Substitutions in a minibinder against aspartyl-tRNA amidotransferase

The target is a bacterial aspartyl-tRNA amidotransferase, with this sequence: MAPESELEKRMTEDLKQAMKSGDTVKRDTLRMLIASVKNAWMAKQAALTDSDVLGVISKDVKRHQESIDAFKKGNRADLVSKEEAEMVILQAYLPKQMSHDEVVAEVKEVIGAVGAKGPGDKGKVMQQLMPKLKGRADGKAINDVVTDLLGR

The starting binder is: QERFAYGYANYPRPRRRLLALGLLSDDPYVRQLIDAALANDSKRFKELLDQAIAEPGKFDALKKAVAALDSIGFVPDFDDDVLFYLRKYASYAQ

The two are predicted to dock like this:
């Protein structure tokens, strides 16, 4: 068996506790998450870091949001509620997520720090910004804010 | 090592296993779901699932596709989008 990262150990313990307490929503959510982590391990063919595991969790959160959007469009409020409950469980493993205003503030700070003047500087801004915001904000949201602030 | 789940030369293809077991559905929607899953075509698979959200009969077709894939021990490529959505939508059909 491959060595487990700290997040993997936490997930395994949390699943054990959900099984003992009869929290079926958390149990089933964590079983699916752990399956996703194992698939990532198989694809990498090396031990996962906590950063790798955060990426898996973030991907699953994004998939839940996409499902919520589709279920709303299809008038399936019952499935929306289920997805939302699962997403709360997944989000507990992620760092606190930044609000839009917090992302804007951070992007403005980086633009100033690197001296970015316009859209041609986007790569420089993103390179500095991404290590700061990894796991705390959606990559598309970050990209959109950078594009908007650099003058479109 | 090849990325195909069912091994190497002379190993039965998943579609042929479904046919041999009498599990290859005549329902065109079920066949499209199974085909997309076996091809690991996550974009097409998701499109087909979205069609089922508003149509109860297509949710029943999802159950048939899941059962067929489970019966042959289907293991998708290490890209887990198909596996994720297959498991997720099967849970909704319970």
């Amino acid at each position: 068996m491959a060595p487990e990262s700290e997040l993997e150990k936490r997930m395994t313990e949390d699943l054990k506790q959900a099984m003992k307490s009869g929290d079926t929503v958390k149990r089933d959510t964590l079983r699916m998450l752990i399956a996703s982590v194992k698939n990532a391990w198989m694809a990498k063919q090396a031990a996962l870091t906590d950063s790798d595991v955060l990426g898996v969790i973030s991907k699953d959160v994004k998939r839940h949001q996409e499902s919520i959007d589709a279920f709303k469009k299809g008038n399936r409020a019952d499935l929306v509620s289920k997805e939302e409950a699962e997403m709360v469980i997944l989000q507990a493993y992620l760092p606190k997520q930044m609000s839009h205003d917090e992302v804007v503030a951070e992007v403005k700070e980086v633009i100033g720090a690197v001296g970015a003047k316009g859209p041609g500087d986007k790569g420089k801004v993103m390179q500095q910004l991404m290590p700061k915001l990894k796991g705390r904000a959606d990559g598309k949201a970050i990209n959109d804010v950078v594009t908007d602030l650099l003058g479109r | 090592q090849e990325r195909f789940a069912y091994g190497y030369a002379n190993y039965p293809r998943p579609r042929r296993r479904l046919l041999a077991l009498g599990l290859l559905s005549d329902d065109p929607y079920v066949r499209q779901l199974i085909d997309a899953a076996l091809a690991n075509d996550s974009k097409r698979f998701k499109e087909l699932l979205d069609q089922a959200i508003a149509e109860p009969g297509k949710f029943d077709a999802l159950k048939k596709a899941v059962a067929a894939l489970d019966s042959i021990g289907f293991v998708p490529d290490f890209d887990d989008d198909v596996l994720f959505y297959l498991r997720k939508y099967a849970s909704y059909a319970q």

All structures here are models, and every effect on binding is computed from them rather than measured.

1. Problem: The binder's helical K88 rests against target M32, hydrogen-bonds to H64 and forms salt bridges with E83 and E86. If the starting sequence acquires K88L, which way does predicted binding move? Solution: Sharply downward, and no reliable pose emerges. Leucine keeps a hydrocarbon chain but loses the charged tip that these polar partners probably need.

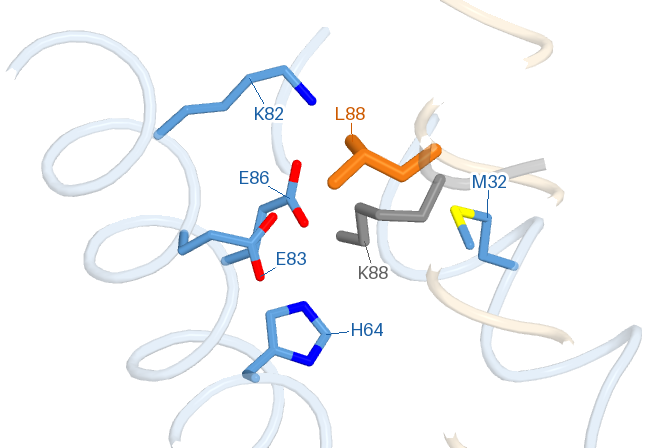
K88L overlaid on the parent pose near target M32, H64, E83 and E86, with the old side chain gray, the new one orange and target residues blue. These views use one predicted model apiece and draw its polar contacts as dashes; some don't hold up in repeat predictions, and the text doesn't count them.

2. Problem: Is K88E, at the same lysine between target E83 and E86, worth pursuing? Solution: No, it is predicted to bind worse, with an uncertain pose. Both replacements suggest a need for positive charge, though the contacts don't explain why glutamate costs less than leucine.

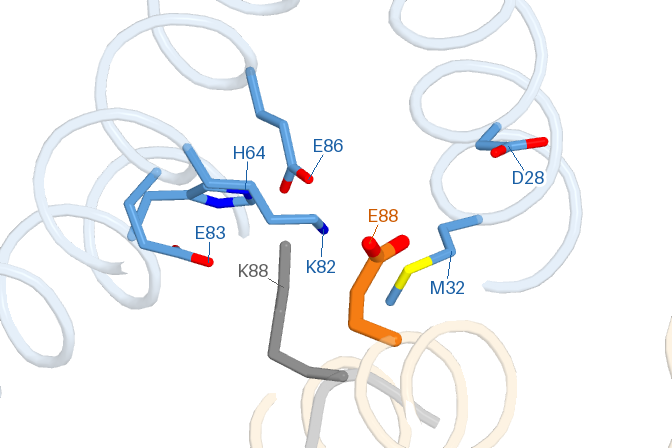
K88E overlaid on the parent pose near target H64, E83 and E86.

3. Problem: Binder D80 and D81 pair with target K59 and R63, while binder R87 leans on target A35. After D80T, D81Y and R87Y together, does the binder attach better? Solution: No, it is expected to attach far less well, and the model cannot place it confidently. Removing two acids from a basic patch is a plausible cause, but the three effects cannot be separated.

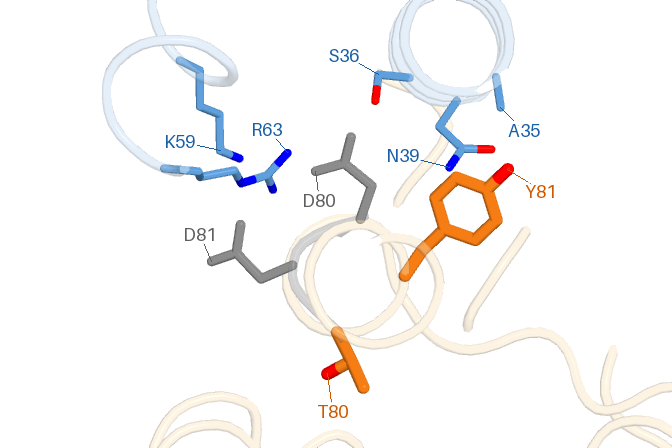
D80T and D81Y overlaid on the parent pose near target K59 and R63.

4. Problem: Binder D81 forms salt bridges from its helix to target K59 and R63. How does D81E alter the interaction? Solution: The predicted interaction is diminished, and the pose becomes doubtful. The charge is unchanged, so the extra methylene may misplace the carboxylate.

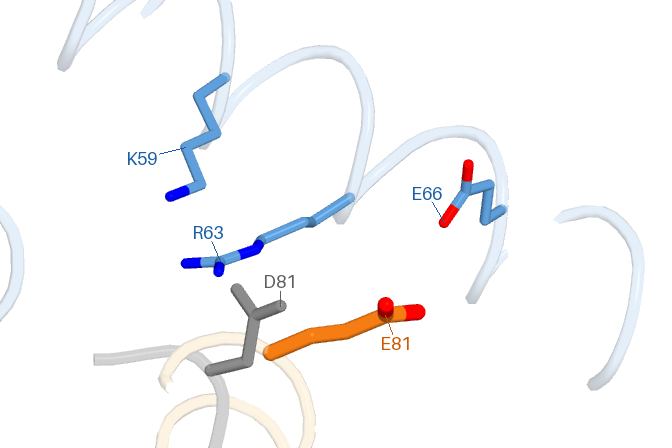
D81E near target K59, R63 and E66.

5. Problem: Binder D80 reaches the same two basic residues from a loop. Is D80N predicted to be the better binder? Solution: No, it is predicted worse, without a dependable pose. Asparagine is about the same size but neutral, which suggests that the charge matters.

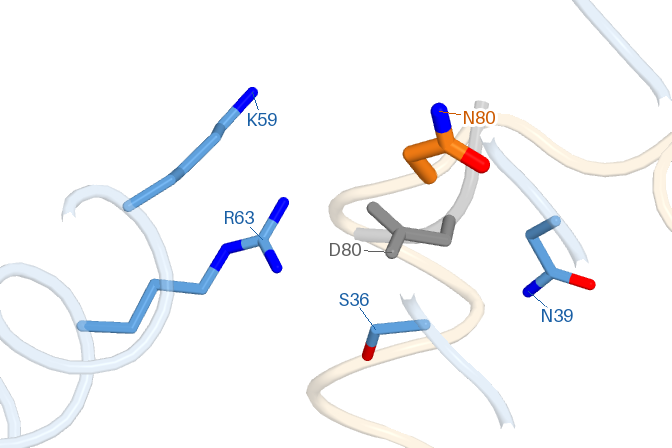
D80N near target K59 and R63.

6. Problem: The binder's helical I53 lies against target A70 and F71, and its backbone hydrogen-bonds to R76. With I53Y, which way does predicted binding move? Solution: Downward, with no settled pose. A bulky ring with a polar tip may fit this nonpolar patch poorly.

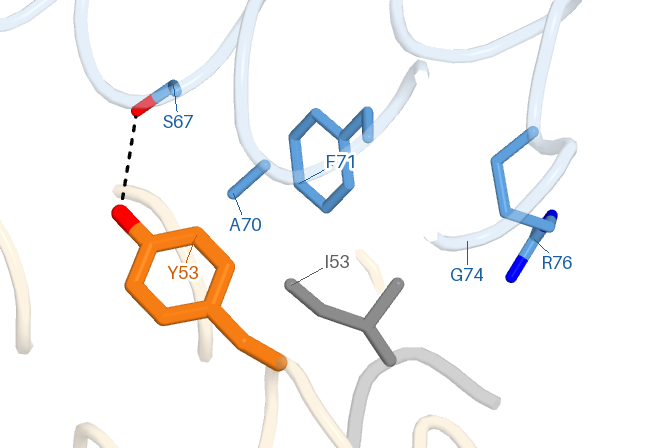
I53Y near target A70, F71 and R76.

7. Problem: The binder's helical S91 hydrogen-bonds to target K82. Is S91R worth pursuing? Solution: Yes, it is predicted to bind better and becomes the parent sequence. The arginine reaches target M32 and forms a salt bridge with E86. These gains apparently outweigh the like charge of nearby K82 and the loss of binder K88's hydrogen bond to target H64.

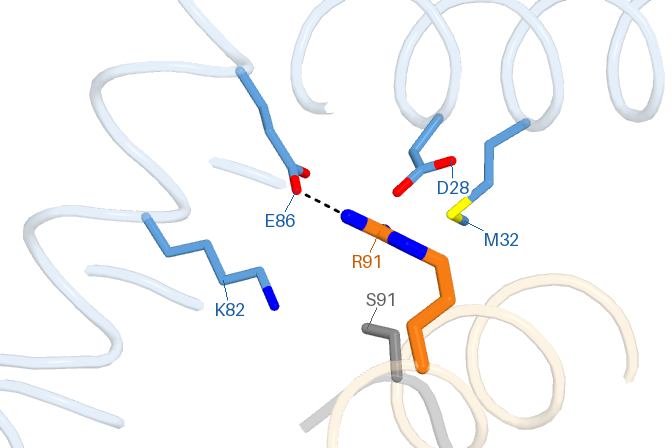
S91R near target M32, K82 and E86.

8. Problem: Binder Y29 has no consistent target contact, I53 touches target A70, F71 and R76, and binder L83 grazes target N39. After Y29F, I53L and L83A, does the binder attach better? Solution: Yes, it is expected to attach far better, and all three enter the parent sequence. L53 contacts target S67, A70 and F71, while F29 stays clear of the target and A83 still grazes N39. Binder F59, F78 and Y85 gain contacts with target F71, M42 and R63 respectively, though binder Y92 leaves target K82. The binder may seat better overall, but no single substitution can be credited.

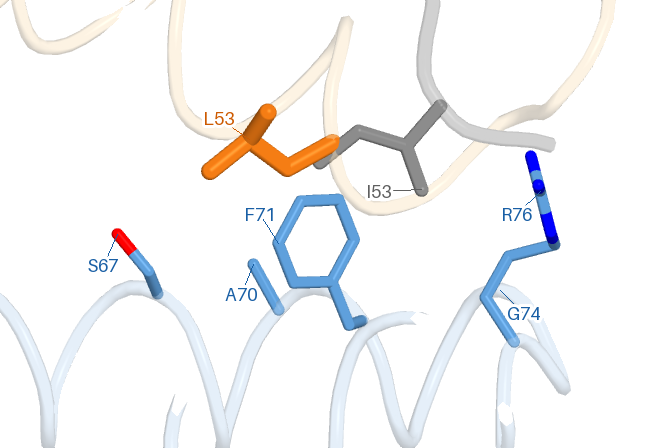
I53L near target S67, A70 and F71.

9. Problem: Binder E55 sits in a loop without lasting target contact. How does E55D alter the interaction? Solution: The predicted interaction is enhanced, so D55 joins the parent sequence. It just brushes target G74, and binder D79 now meets target A43. These small changes do not clearly explain the gain.

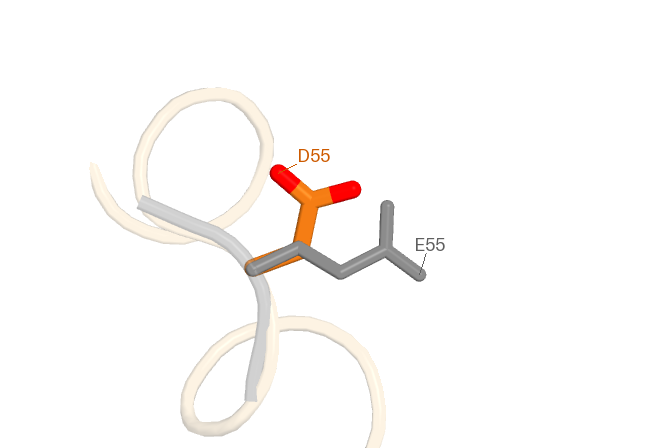
E55D, with no target residue close enough to be drawn.

10. Problem: Binder D80 now only skims target R63. Is D80S predicted to be the better binder? Solution: No, it is predicted far worse, and its placement is unreliable. As with D80N, a charge is lost. The aspartate may attract the basic patch from a distance or help shape its own loop.

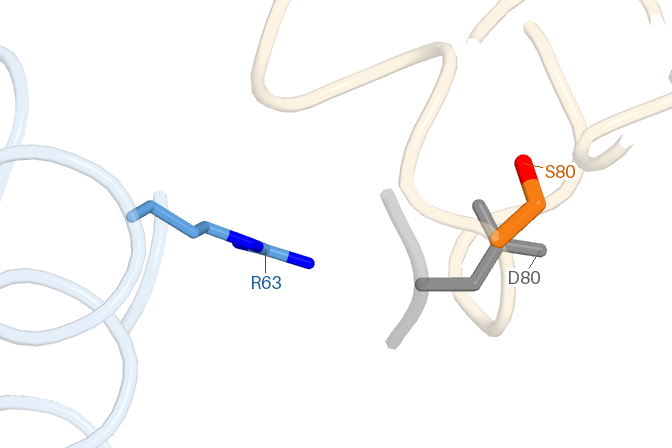
D80S near target R63.

11. Problem: Binder L53 nestles against target S67, A70 and F71. If the parent sequence acquires L53K, which way does predicted binding move? Solution: Steeply downward. Lysine keeps those contacts and hydrogen-bonds to S67. Elsewhere, binder F74 meets target M42 and binder D80 regains its salt bridges, but binder K46, F78 and D79 lose target E66, M42 and A43 respectively. A charge on this nonpolar patch probably costs more than the new contacts repay.

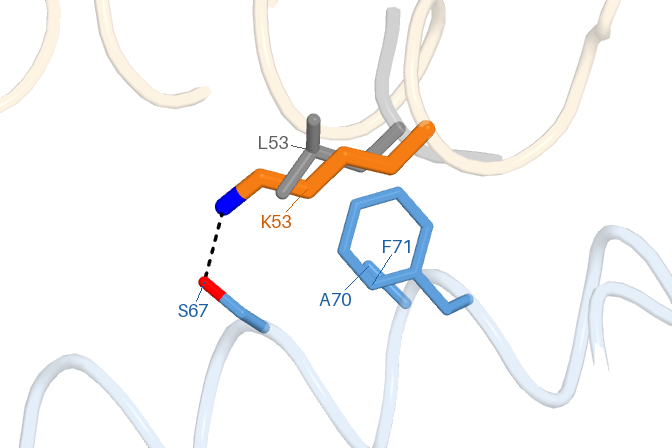
L53K near target S67, A70 and F71.

12. Problem: The binder's helical A83 makes only glancing contact with target N39. Is A83P worth pursuing? Solution: No, it is predicted to bind far worse, with no trustworthy pose. Proline lacks a backbone hydrogen-bond donor and may distort the helix that carries much of the interface.

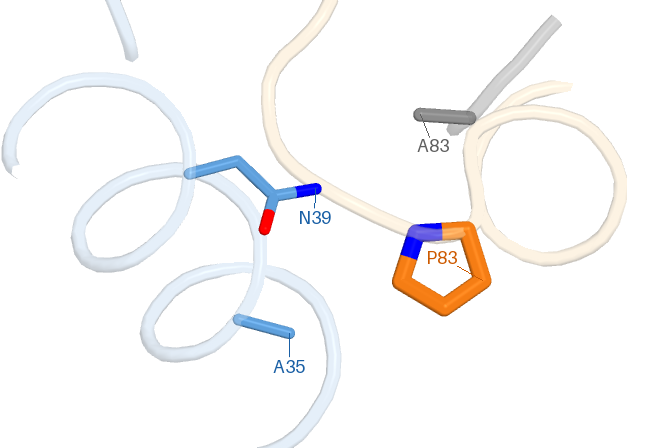
A83P overlaid on the parent pose near target A35 and N39.

13. Problem: Binder Y92, late in that helix, rests on target L79. After Y92E, does the binder attach better? Solution: No, it is expected to attach much less well. Glutamate pairs with target K82 but sits near the like charge of E86 and gives up L79. Binder F78, D79 and K88 also lose contacts, while P56 and D80 gain some. A salt bridge seems a poor trade for the ring's packing.

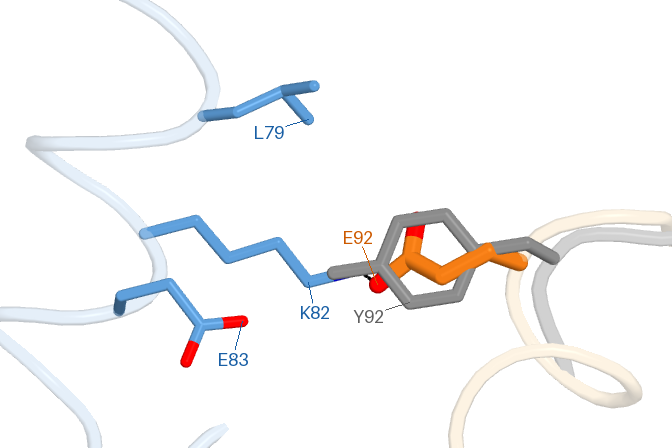
Y92E near target L79, K82 and E83.

14. Problem: Binder R87 lies along target M32 and A35. How does R87I alter the interaction? Solution: The predicted interaction is greatly diminished, and no convincing pose remains. Although these partners are nonpolar, short, branched isoleucine may lack arginine's reach and flexibility.

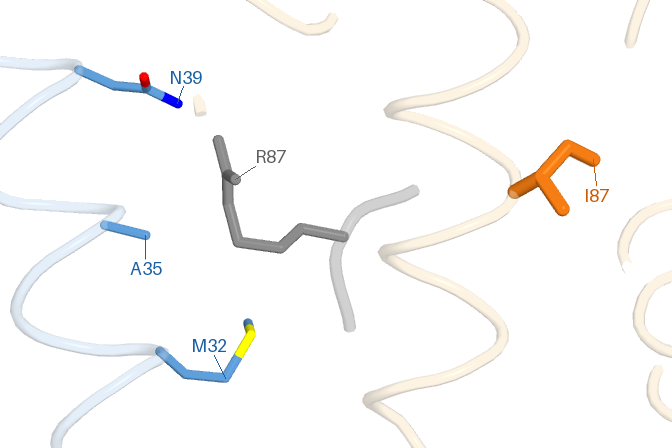
R87I overlaid on the parent pose near target M32, A35 and N39.

15. Problem: Binder L53 touches target S67, A70 and F71, binder F78 touches target N39 and M42, and binder R91 pairs with target E86. Is the variant with L53I, F78E and R91S predicted to be the better binder? Solution: No, it is predicted far worse, with an unresolved pose. It reverses two retained substitutions and puts a charge where a ring met methionine, and any of these could contribute.

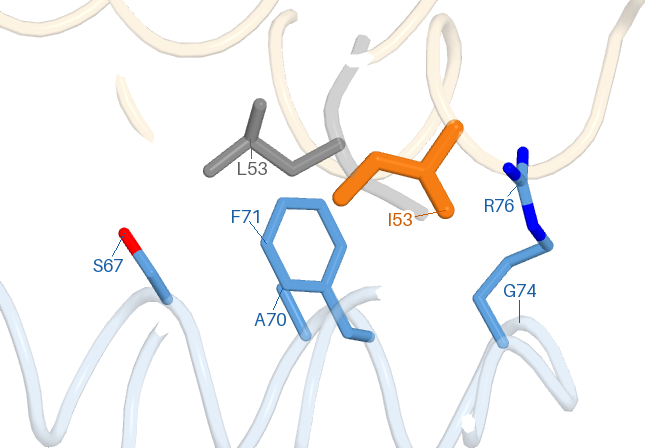
L53I near target S67, A70 and F71.

16. Problem: Binder A54, in a loop, lightly touches target A70, K73 and G74. With A54V, which way does predicted binding move? Solution: Far downward, and the model finds no firm pose. Valine's branch may crowd the target or strain the loop, though the light contacts leave the cause open.

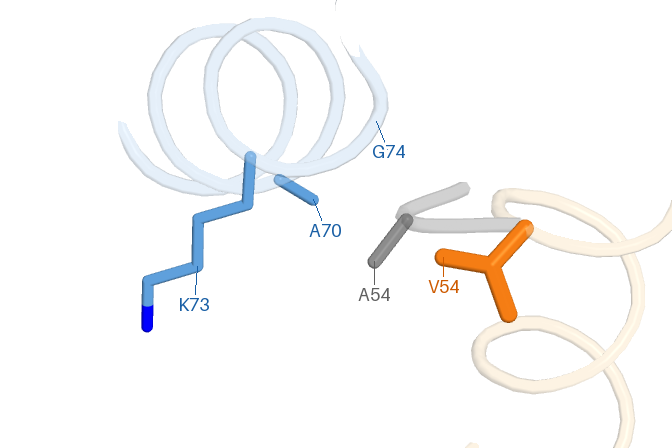
A54V near target A70, K73 and G74.

The best design comes from step 9 and carries Y29F, I53L, E55D, L83A and S91R. It has a confidently modelled interface and is predicted to bind far better than the start: QERFAYGYANYPRPRRRLLALGLLSDDPFVRQLIDAALANDSKRFKELLDQALADPGKFDALKKAVAALDSIGFVPDFDDDVAFYLRKYARYAQ

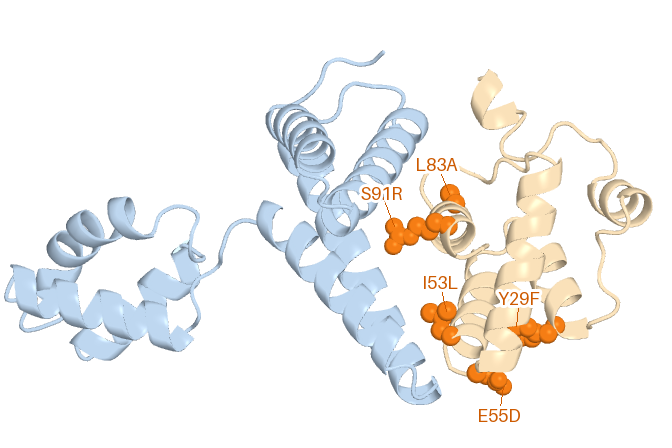
The final complex, with the target pale blue, the binder pale orange and side chains that differ from the start as orange spheres.

The predictions favor a binder that matches the target's two charged patches. Binder K88 and R91 supply long, positive side chains to the acidic patch of target E83 and E86. Binder D80 and D81 face the basic patch of target K59 and R63, where the short, negative aspartate does best among the residues tried.

Packing carries most of the rest. The models favor leucine at binder position 53 against target A70 and F71, a ring at 92 against target L79, and arginine's long chain at 87 across target M32 and A35. Binder F59 and Y89 also cover target F71, while binder F78, F84 and Y85 meet target M42, M32 and R63 respectively, though none of these five is tested alone. Small alanines suit binder positions 54 and 83, and aspartate is preferred to glutamate at 55.

The predictions argue against removing the matched charges, putting charge at binder positions 53 or 92, adding bulk at 53 or 54, and placing proline in the main binding helix.